Target, molybdenum cofactor biosynthesis protein F: MTDQNRPADWKHFDDFAAGIATNRLATTDALRGQTFKVTLDTGRTIDLAFTSLDTVAWSEGSEAGADWYEALEVASNVFFINMIFSARPTEDEAFIVNTSTRRVLSVRERVREAGEAPGEPRVAQTWSAGVLGDPSVAPGGIAPAPTRDLIGLTAHYTYSPNHVYEHIYLSSERYAWQNLVGIQRGHGDVDLATTWKFAENQYVFGFREFIIPVASLFFYNWDVMRSTGKFLGVTSQGKIENKPAGARIEKKSRTAYDKDKAPV

Starting design, an 87-residue minibinder: MSKAEFDAKVDALSKYLSRLEAKAEKHTDDEKLKETIRVLKRLIDDIIEDTSDSAKAKAARQAKLDFIIMVVNKQKDRFDKLLNAKD

A model of the two together, with the target as the first chain:
């Protein structure tokens, strides 16, 4: 995407990406030496072998590769797995996996070509529930699915002392944000949002911005009030970057909606 | 699997993958196929080069071997065709 549609004072992805990692949970080597067969509800299958602390071998269809990953244990037996594909440099993928129930949520992202989808965010996301292991054996728990549970909530996300954002969850399709502390102070927007419930007190939230080519994906653990995730975006130099991030969460308020006047 | 069985499979696959790599260099322009072979060759070399005795290191080597076998089985027809190509 050219900068022609971006307001002159709007910050680039790489301007605010510094300092978004201060409040991250520690990465884990707990998956090292394990293999996952992931079968998504779309029928897509990907095999993953966690060959080191930060490298995963993957096989999908007729392709294979070995690429960077990180894993964080975001709740008991729940892992946020963030990986890239060197053979698919415009894409990344996150897997949220409960190794006890075998429930999976996959969020696959692709940076579109500039001008490819006018009027839509530059980054595309595809959300798919699935299962680890043999898909003929029923997993435990409930299947991850879209949710309305966060609509009306205002919350604060502290990535560092110098990077604090407010989110207002407006509807099933939109959220508003503003920067309370940081280089974007005084800036805010309404952008596309997707929210799924992974399990009780566990949500996955993604946004895709209209103004700059950036998207995010975060796992919210309401039991400990932590957000764990990453950004995918295009820098001011035209490079596509995956940037891990994490925040402490503070719930602030909730709009109560009349049933006949509730958001979509 | 015993250590002897593991080592025998690693040796056989290493030789097999070396032949595939050599054939691919001469007989195909399919870059995805060549990249797959390079990934498998790197993984088998990593198994051979890592002599660590820790439980995690052993599990990582087993995961690499299982992955290689799985991919070779998935790609059997393509790999057989490549191995049968005339120099």
């Amino acid at each position: 995407m050219t900068d022609q549609n971006r307001p002159a004072d709007w910050k680039h992805f790489d301007d605010f990406a510094a300092g978004i990692a201060t409040n991250r949970l520690a990465t884990t080597d707990a998956l090292r030496g394990q293999t996952f067969k992931v079968t998504l509800d779309t029928g897509r299958t990907i095999d993953l072998a966690f060959t080191s602390l930060d490298t995963v071998a993957w096989s999908e269809g007729s392709e294979a590769g070995a690429d960077w990953y990180e894993a964080l244990e975001v709740a008991s037996n729940v892992f946020f797995i963030n990986m890239i594909f060197s053979a698919r440099p415009t894409e990344d993928e996150a897997f949220i996996v409960n190794t006890s129930t075998r429930r999976v949520l996959s969020v696959r992202e692709r940076v579109r070509e500039a001008g490819e989808a006018p009027g839509e965010p530059r980054v595309a996301q595809t959300w798919s529930a699935g299962v680890l292991g043999d898909p003929s054996v029923a997993p435990g728990g409930i299947a991850p699915a879209p949710t309305r549970d966060l609509i009306g909530l205002t919350a604060h996300y502290t990535y560092s002392p110098n990077h604090v954002y407010e989110h207002i969850y407006l509807s099933s399709e939109r959220y508003a944000w503003q920067n309370l502390v940081g280089i974007q102070r005084g800036h805010g927007d309404v952008d596309l949002a997707t929210t799924w419930k992974f399990a009780e007190n566990q949500y996955v939230f993604g946004f895709r911005e209209f103004i700059i080519p950036v998207a995010s994906l975060f796992f919210y653990n309401w039991d400990v009030m932590r957000s764990t995730g990453k950004f995918l975006g295009v820098t001011s130099q035209g490079k596509i970057e995956n940037k891990p991030a994490g925040a402490r969460i503070e719930k602030k308020s909730r709009t109560a909606y009349d049933k006949d006047k509730a958001p979509v | 699997m015993s250590k002897a069985e593991f080592d025998a499979k690693v040796d056989a696959l290493s030789k097999y993958l070396s032949r595939l790599e050599a054939k691919a260099e001469k007989h195909t322009d399919d870059e995805k196929l060549k990249e797959t072979i390079r990934v498998l060759k790197r993984l088998i070399d990593d198994i051979i080069e890592d002599t660590s005795d820790s439980a995690k290191a052993k599990a990582a080597r087993q995961a690499k071997l299982d992955f290689i076998i799985m991919v070779v089985n998935k790609q059997k027809d393509r790999f057989d065709k490549l191995l049968n190509a005339k120099d």

The site lies mostly on target strands, spanning G33 to T35, D47 to F50, T55 to E60 and E63 to A66, with loop residues such as D29, R32, T51 and S62 alongside. It is rich in alanine and glycine, and the binder meets it with its second and third helices. Every structure and binding effect described here comes from computation, not measurement.

## Trial 1: K56R and A59F

Both changes are in helix 3. Binder K56 forms a salt bridge with target D29 and a hydrogen bond to its backbone, while binder A59 grazes target G33.

Predicted affinity declines steeply from the baseline, so the starting design stays. The variant cannot be placed reliably on the target. Both new side chains are bulkier, so crowding is a possible cause.

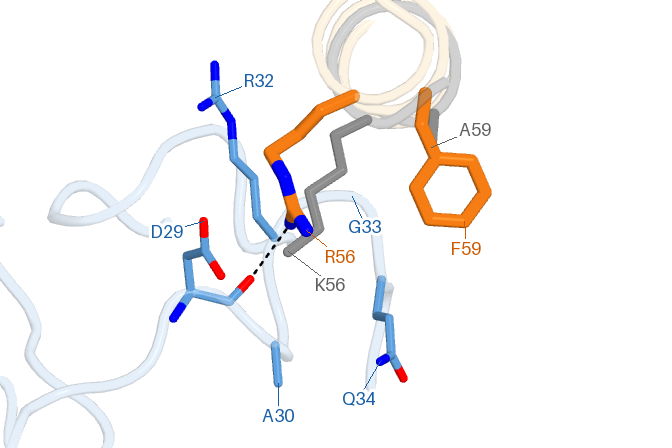
K56R and A59F near target D29, R32 and G33, with old side chains in gray, new ones in orange and target residues in blue. The close-ups each come from a single predicted structure, whose polar contacts are dashed; the description keeps to bonds found in a majority of the models.

## Trial 2: K56S, Q75R and R78Q

Binder K56 pairs with target D29. Farther along helix 3, Q75 brushes target G61 and S62, and R78 hydrogen-bonds to the S62 backbone.

Under these changes, modelled binding is far worse, and the baseline stands. The binder sits differently: its S56 bonds to the backbone of target R254, its R75 pairs with target D189, and its Q78 grazes target N5. Altering polar contacts at both ends of the helix may leave the original placement less favorable.

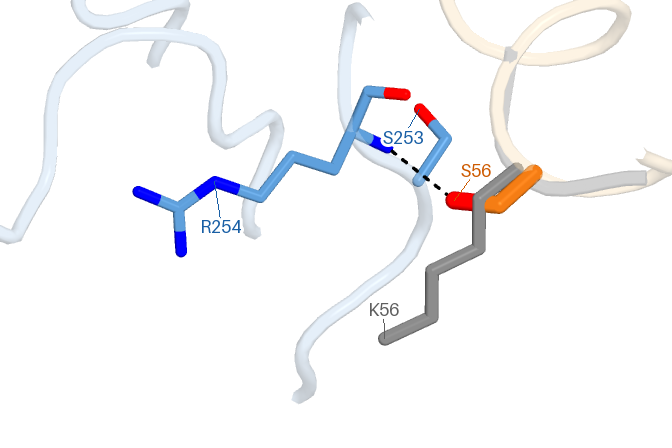
K56S near target S253 and R254, with the old binder laid onto the new pose.

## Trial 3: M70F and K74R

In helix 3, M70 rests against target D47, while K74 forms a salt bridge with that aspartate and a hydrogen bond with target S59.

The mutant's predicted binding is greatly diminished, and it is dropped. No dependable arrangement emerges. A rigid ring and a broad guanidinium group may fit this strand surface less well than slender methionine and lysine.

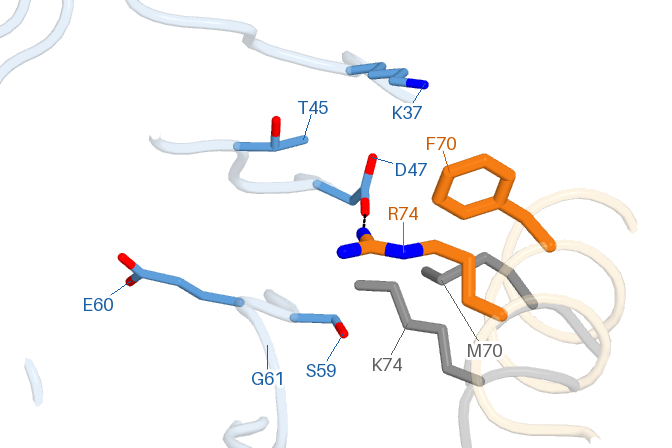
M70F and K74R near target D47, S59 and G61.

## Trial 4: L43D, A63F and M70W

L43, in helix 2, lightly contacts target T51 and A57. In helix 3, A63 lies against target G33, and M70 against target D47.

When introduced into this binder, the changes severely impair predicted binding and are discarded. The variant has no reliable placement. Aspartate could be costly to bury, and either aromatic ring could hold the helix away from the strands.

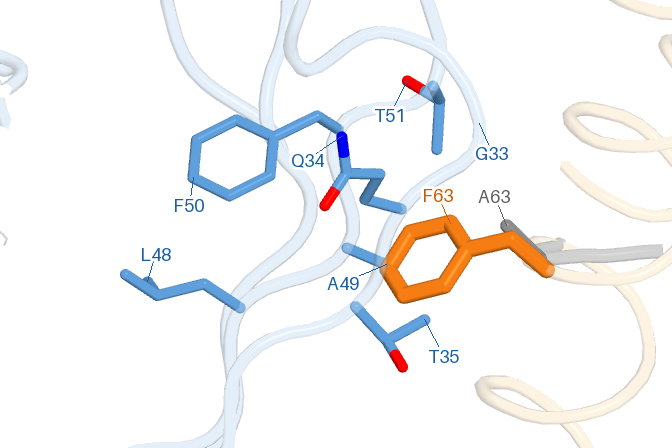
A63F near target G33, T35, A49 and T51, with the variant laid onto the earlier design's pose.

## Trial 5: L43I and K56L

Binder L43 skims target T51 and A57, and binder K56 makes its salt bridge and hydrogen bond with target D29.

The binder bearing this pair is predicted to fall far short of the baseline, which remains. Its I43 grazes target A57, and its L56 leans on target R32. Leucine cannot make lysine's polar bonds and may suit this charged loop poorly, though the branched isoleucine could also disturb helix 2.

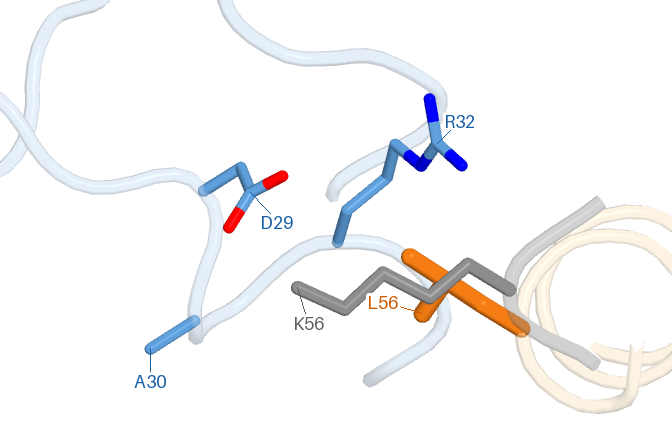
K56L near target D29, A30 and R32.

## Trial 6: E35P and R78E

E35, in helix 2, just reaches target A64. Binder R78 donates a hydrogen bond to the backbone of target S62.

This variant's computed binding is much weaker than the baseline's, and it is set aside. There is no trustworthy complex to inspect. Proline tends to break helices, and glutamate cannot donate arginine's hydrogen bond, so either could contribute.

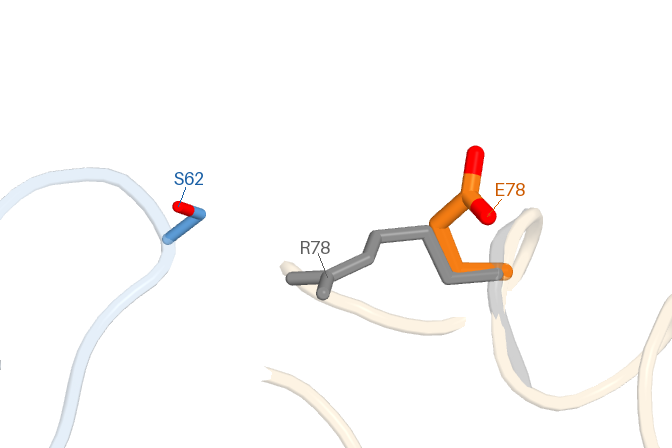
R78E near target S62, with the variant laid onto the earlier design's pose.

## Trial 7: F67M and Q75T

F67, midway along helix 3, lies across target A49, A57, W58 and S59. Binder Q75 makes only glancing contact with target G61 and S62.

Predicted affinity shows a large decline from the baseline, so neither change is kept. The binder's position becomes uncertain. Methionine may fail to cover the small target side chains as a flat ring does, although threonine, a weaker helix former, may share the blame.

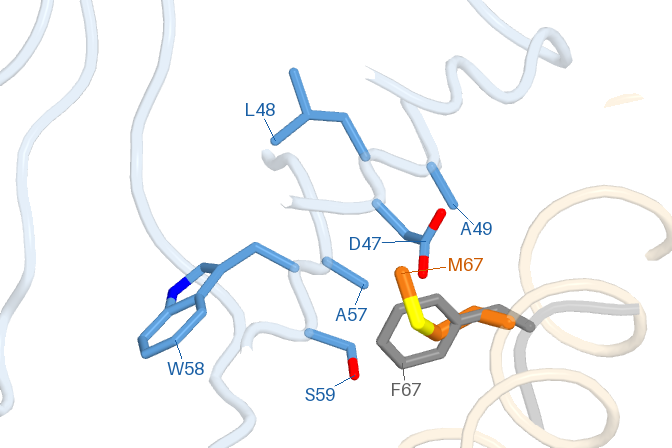
F67M near target A49, A57, W58 and S59.

## Trial 8: K64E and F67V

Binder K64 rests on target T51, one helical turn from where binder F67 covers the patch around target A49 and A57.

Under K64E and F67V, binding is expected to be far worse, and the baseline holds. No reliable contacts can be read. Valine is probably too short to replace the ring, but the accompanying charge reversal prevents a clean attribution.

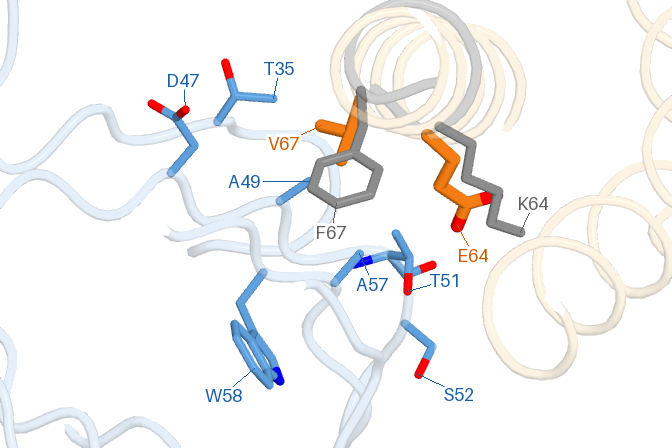
F67V and K64E near target A49, T51, A57 and W58.

## Trial 9: E35D, F67I and V71Q

Binder E35 and V71 lightly touch target A64 and S59, respectively, while binder F67 spans target A49 and A57 to S59.

Modelled binding of the mutant is sharply diminished, and the starting design remains the baseline. Again no placement is convincing. Methionine, valine and isoleucine at position 67 all accompany large losses, suggesting that hydrophobicity alone is insufficient, though none is tested by itself.

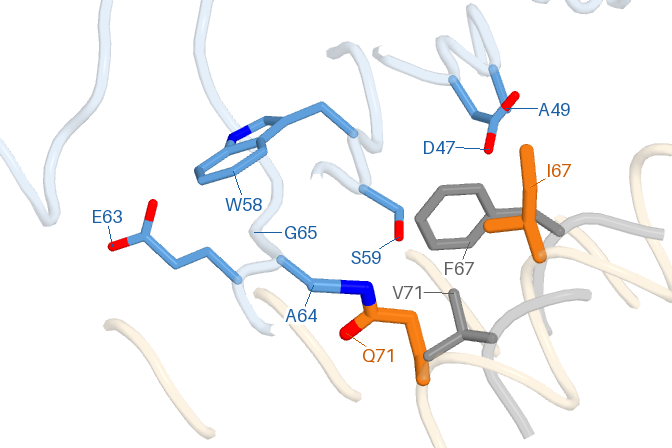
F67I and V71Q near target A49, W58 and S59.

## Trial 10: E35N and A63V

E35, in helix 2, grazes target A64, and A63, in helix 3, sits against target G33.

Introduced together, these changes improve predicted binding, and the variant becomes the baseline. Its N35 brushes target A64 and A87, and its V63 stays on target G33. Elsewhere, binder Q75 settles against target S62, while binder K56 loses its bond to the target D29 backbone. Valine may fit more snugly beside the glycine, or removing a negative charge may help near an acidic surface.

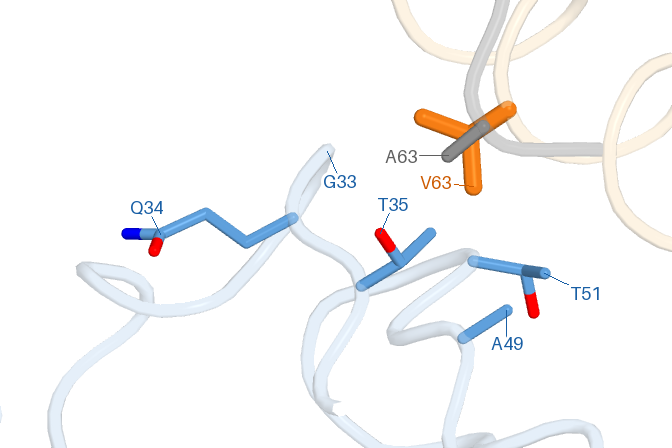
A63V near target G33, Q34 and T35.

## Trial 11: K32R, V39S and K56T

In helix 2, K32 lies against target E63, and V39 against target G65. Binder K56 now rests on target R32, close to its like charge.

The binder bearing these changes is predicted to perform about like the baseline, which is retained. Binder R32 forms a salt bridge with target E63 but approaches the positive target R88. Binder S39 keeps the G65 contact, and binder T56 scarcely reaches target R32. Gains and losses may cancel, or these positions may simply tolerate such polar replacements.

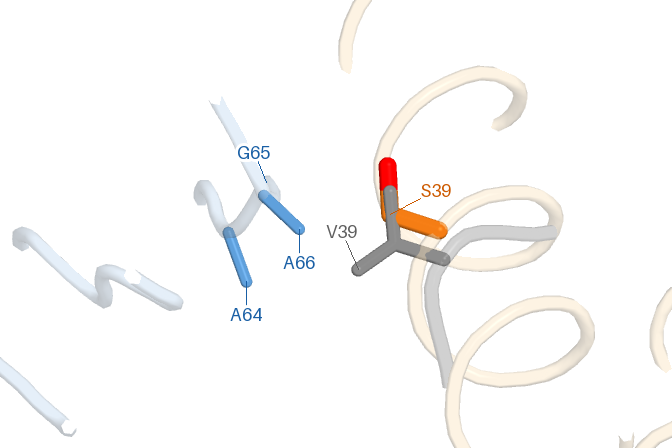
V39S near target A64, G65 and A66.

## Trial 12: K32E and T36V

Binder K32 contacts target E63. A turn along helix 2, T36 rests on target A64 and hydrogen-bonds to its backbone.

This variant's predicted binding is stronger than the baseline's, and both changes carry forward. Binder E32 hydrogen-bonds to target S62 and lies against target E63 despite their like charges, while binder V36 covers target E63 and A64. Binder N35 now bonds to the A64 backbone, and binder V63 extends to target Q34 and T35, though binder Q75 loses contacts with target G61 and S62. Asparagine may be taking over threonine's polar role while valine supplies packing.

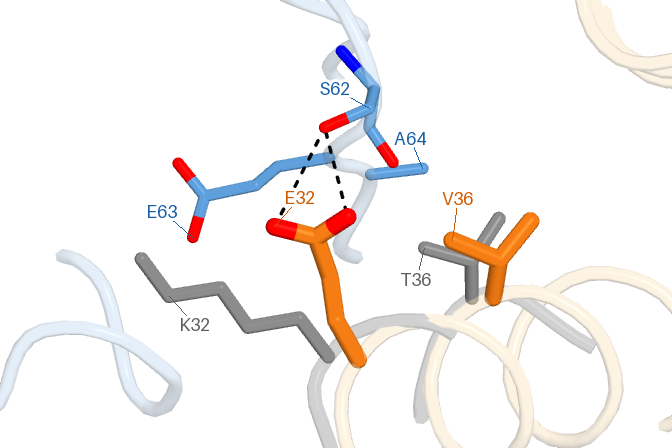
T36V and K32E near target S62, E63 and A64.

## Trial 13: S2T, D29K and K64A

The binder's loop residues S2 and D29 have no lasting contact with the target. Its K64, in helix 3, leans on target T51.

Predicted affinity improves over the baseline, and all three changes are adopted. Binder T2 and K29 also lack steady contacts, and binder A64 only skims T51. Binder R42 and K56 gain hydrogen bonds to the backbones of target A66 and D29, and binder L43 settles on target A57. Meanwhile, binder K74 loses its salt bridge to target D47, and binder R78 its bond to target S62. The smaller alanine may let the helices seat differently, but the loop changes could also matter.

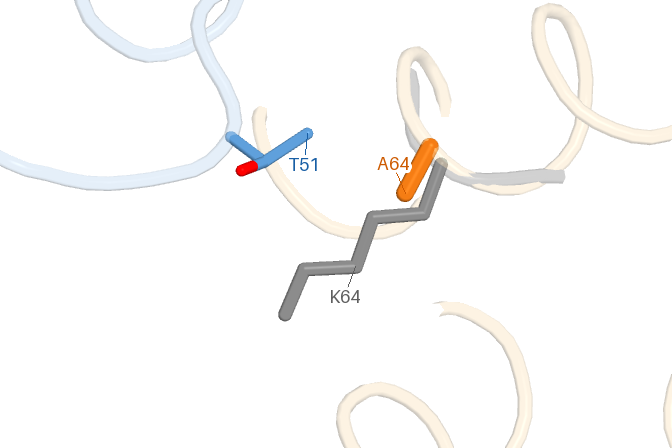
K64A beside target T51.

## Trial 14: N35R and V63L

Binder N35 hydrogen-bonds to the backbone of target A64, and binder V63 lies along target G33, Q34 and T35.

Under this pair, computed binding is far worse, so the baseline stays. Binder R35 rests on target A87 without the backbone bond, while binder L63 additionally reaches target A49, F50 and T51. Binder K74 and R78 regain their links to target D47 and S62, but bonds to the target D29 and G61 backbones disappear, as does binder A60's contact with T51. Leucine may act as a wedge despite touching more of the target, or losing asparagine's bond may be costly.

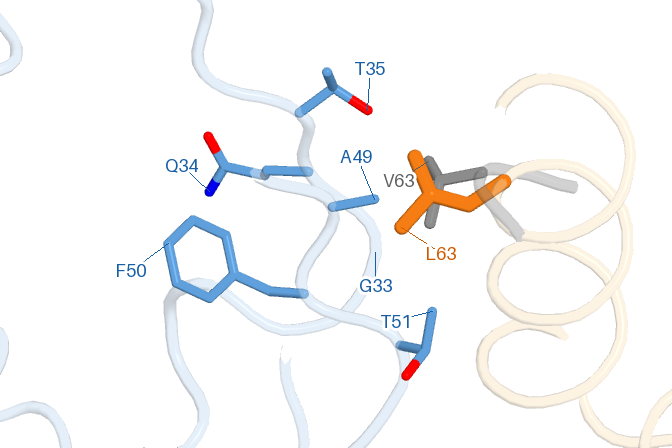
V63L near target G33, Q34, T35, A49, F50 and T51.

## Trial 15: A57E and V63A

Binder A57, in helix 3, just reaches target R32, and binder V63 covers target G33 to T35.

The mutant's predicted binding is roughly preserved, and the baseline is unchanged. Binder E57 forms a salt bridge with target R32, while binder A63 retains only the G33 contact. Binder R78 regains its bond to target S62, and binder K74 loses its bond to target G61. The new charge pair may offset the reduced packing, or valine may offer little over alanine.

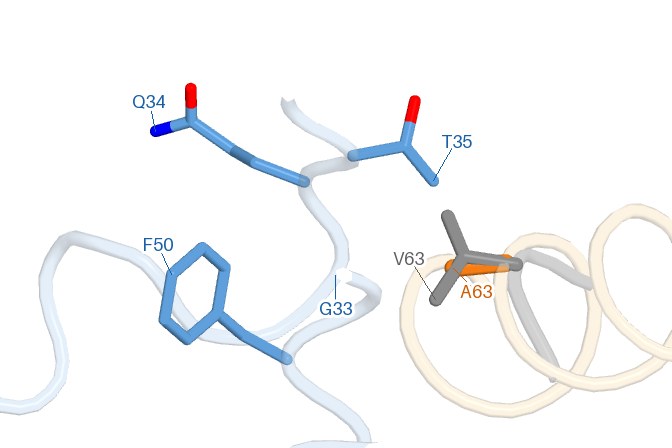
V63A near target G33, Q34 and T35.

## What the target wants

The best design comes from trial 13 and carries S2T, D29K, K32E, E35N, T36V, A63V and K64A. It is predicted to bind far better than the start, with a confidently modelled interface.

Final design: MTKAEFDAKVDALSKYLSRLEAKAEKHTKDEELKNVIRVLKRLIDDIIEDTSDSAKAKAARQVALDFIIMVVNKQKDRFDKLLNAKD

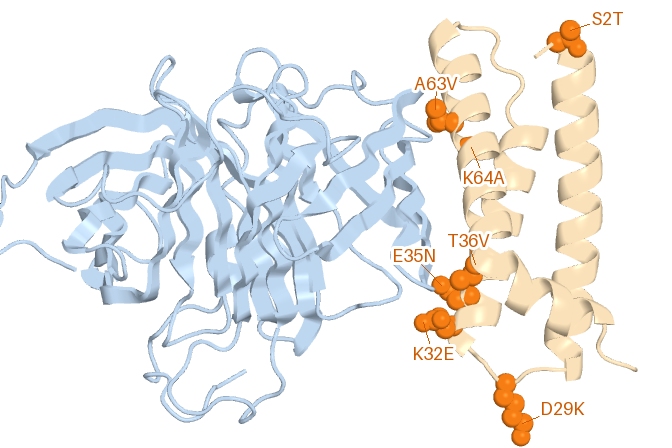
The whole final complex, with the target in pale blue, the binder in pale orange and side chains that differ from the start as orange spheres.

On helix 3, the predictions favor an aromatic F67 over target A49 and A57 to S59, with compact neighbors: valine or alanine at 63 against target G33, and alanines at 60 and 64 by target T51. They also favor keeping flexible M70 on target D47, K74 bonded to target S59 and G61, and a polar residue at 56, such as lysine, near target D29 and R32.

On helix 2, they favor modest hydrophobic side chains, with V36 and V39 along target E63 to G65 and L43 on target A57, although serine appears tolerable at 39. Around these, binder E32, N35 and R42 supply hydrogen bonds to target S62 and the backbones of target A64 and A66.

Because every trial combines changes, the preferences at single positions remain inferences. With that caution, the predictions argue against removing the ring at binder position 67, going larger than valine at 63, placing an aromatic at 70, or putting proline at 35 or aspartate at 43.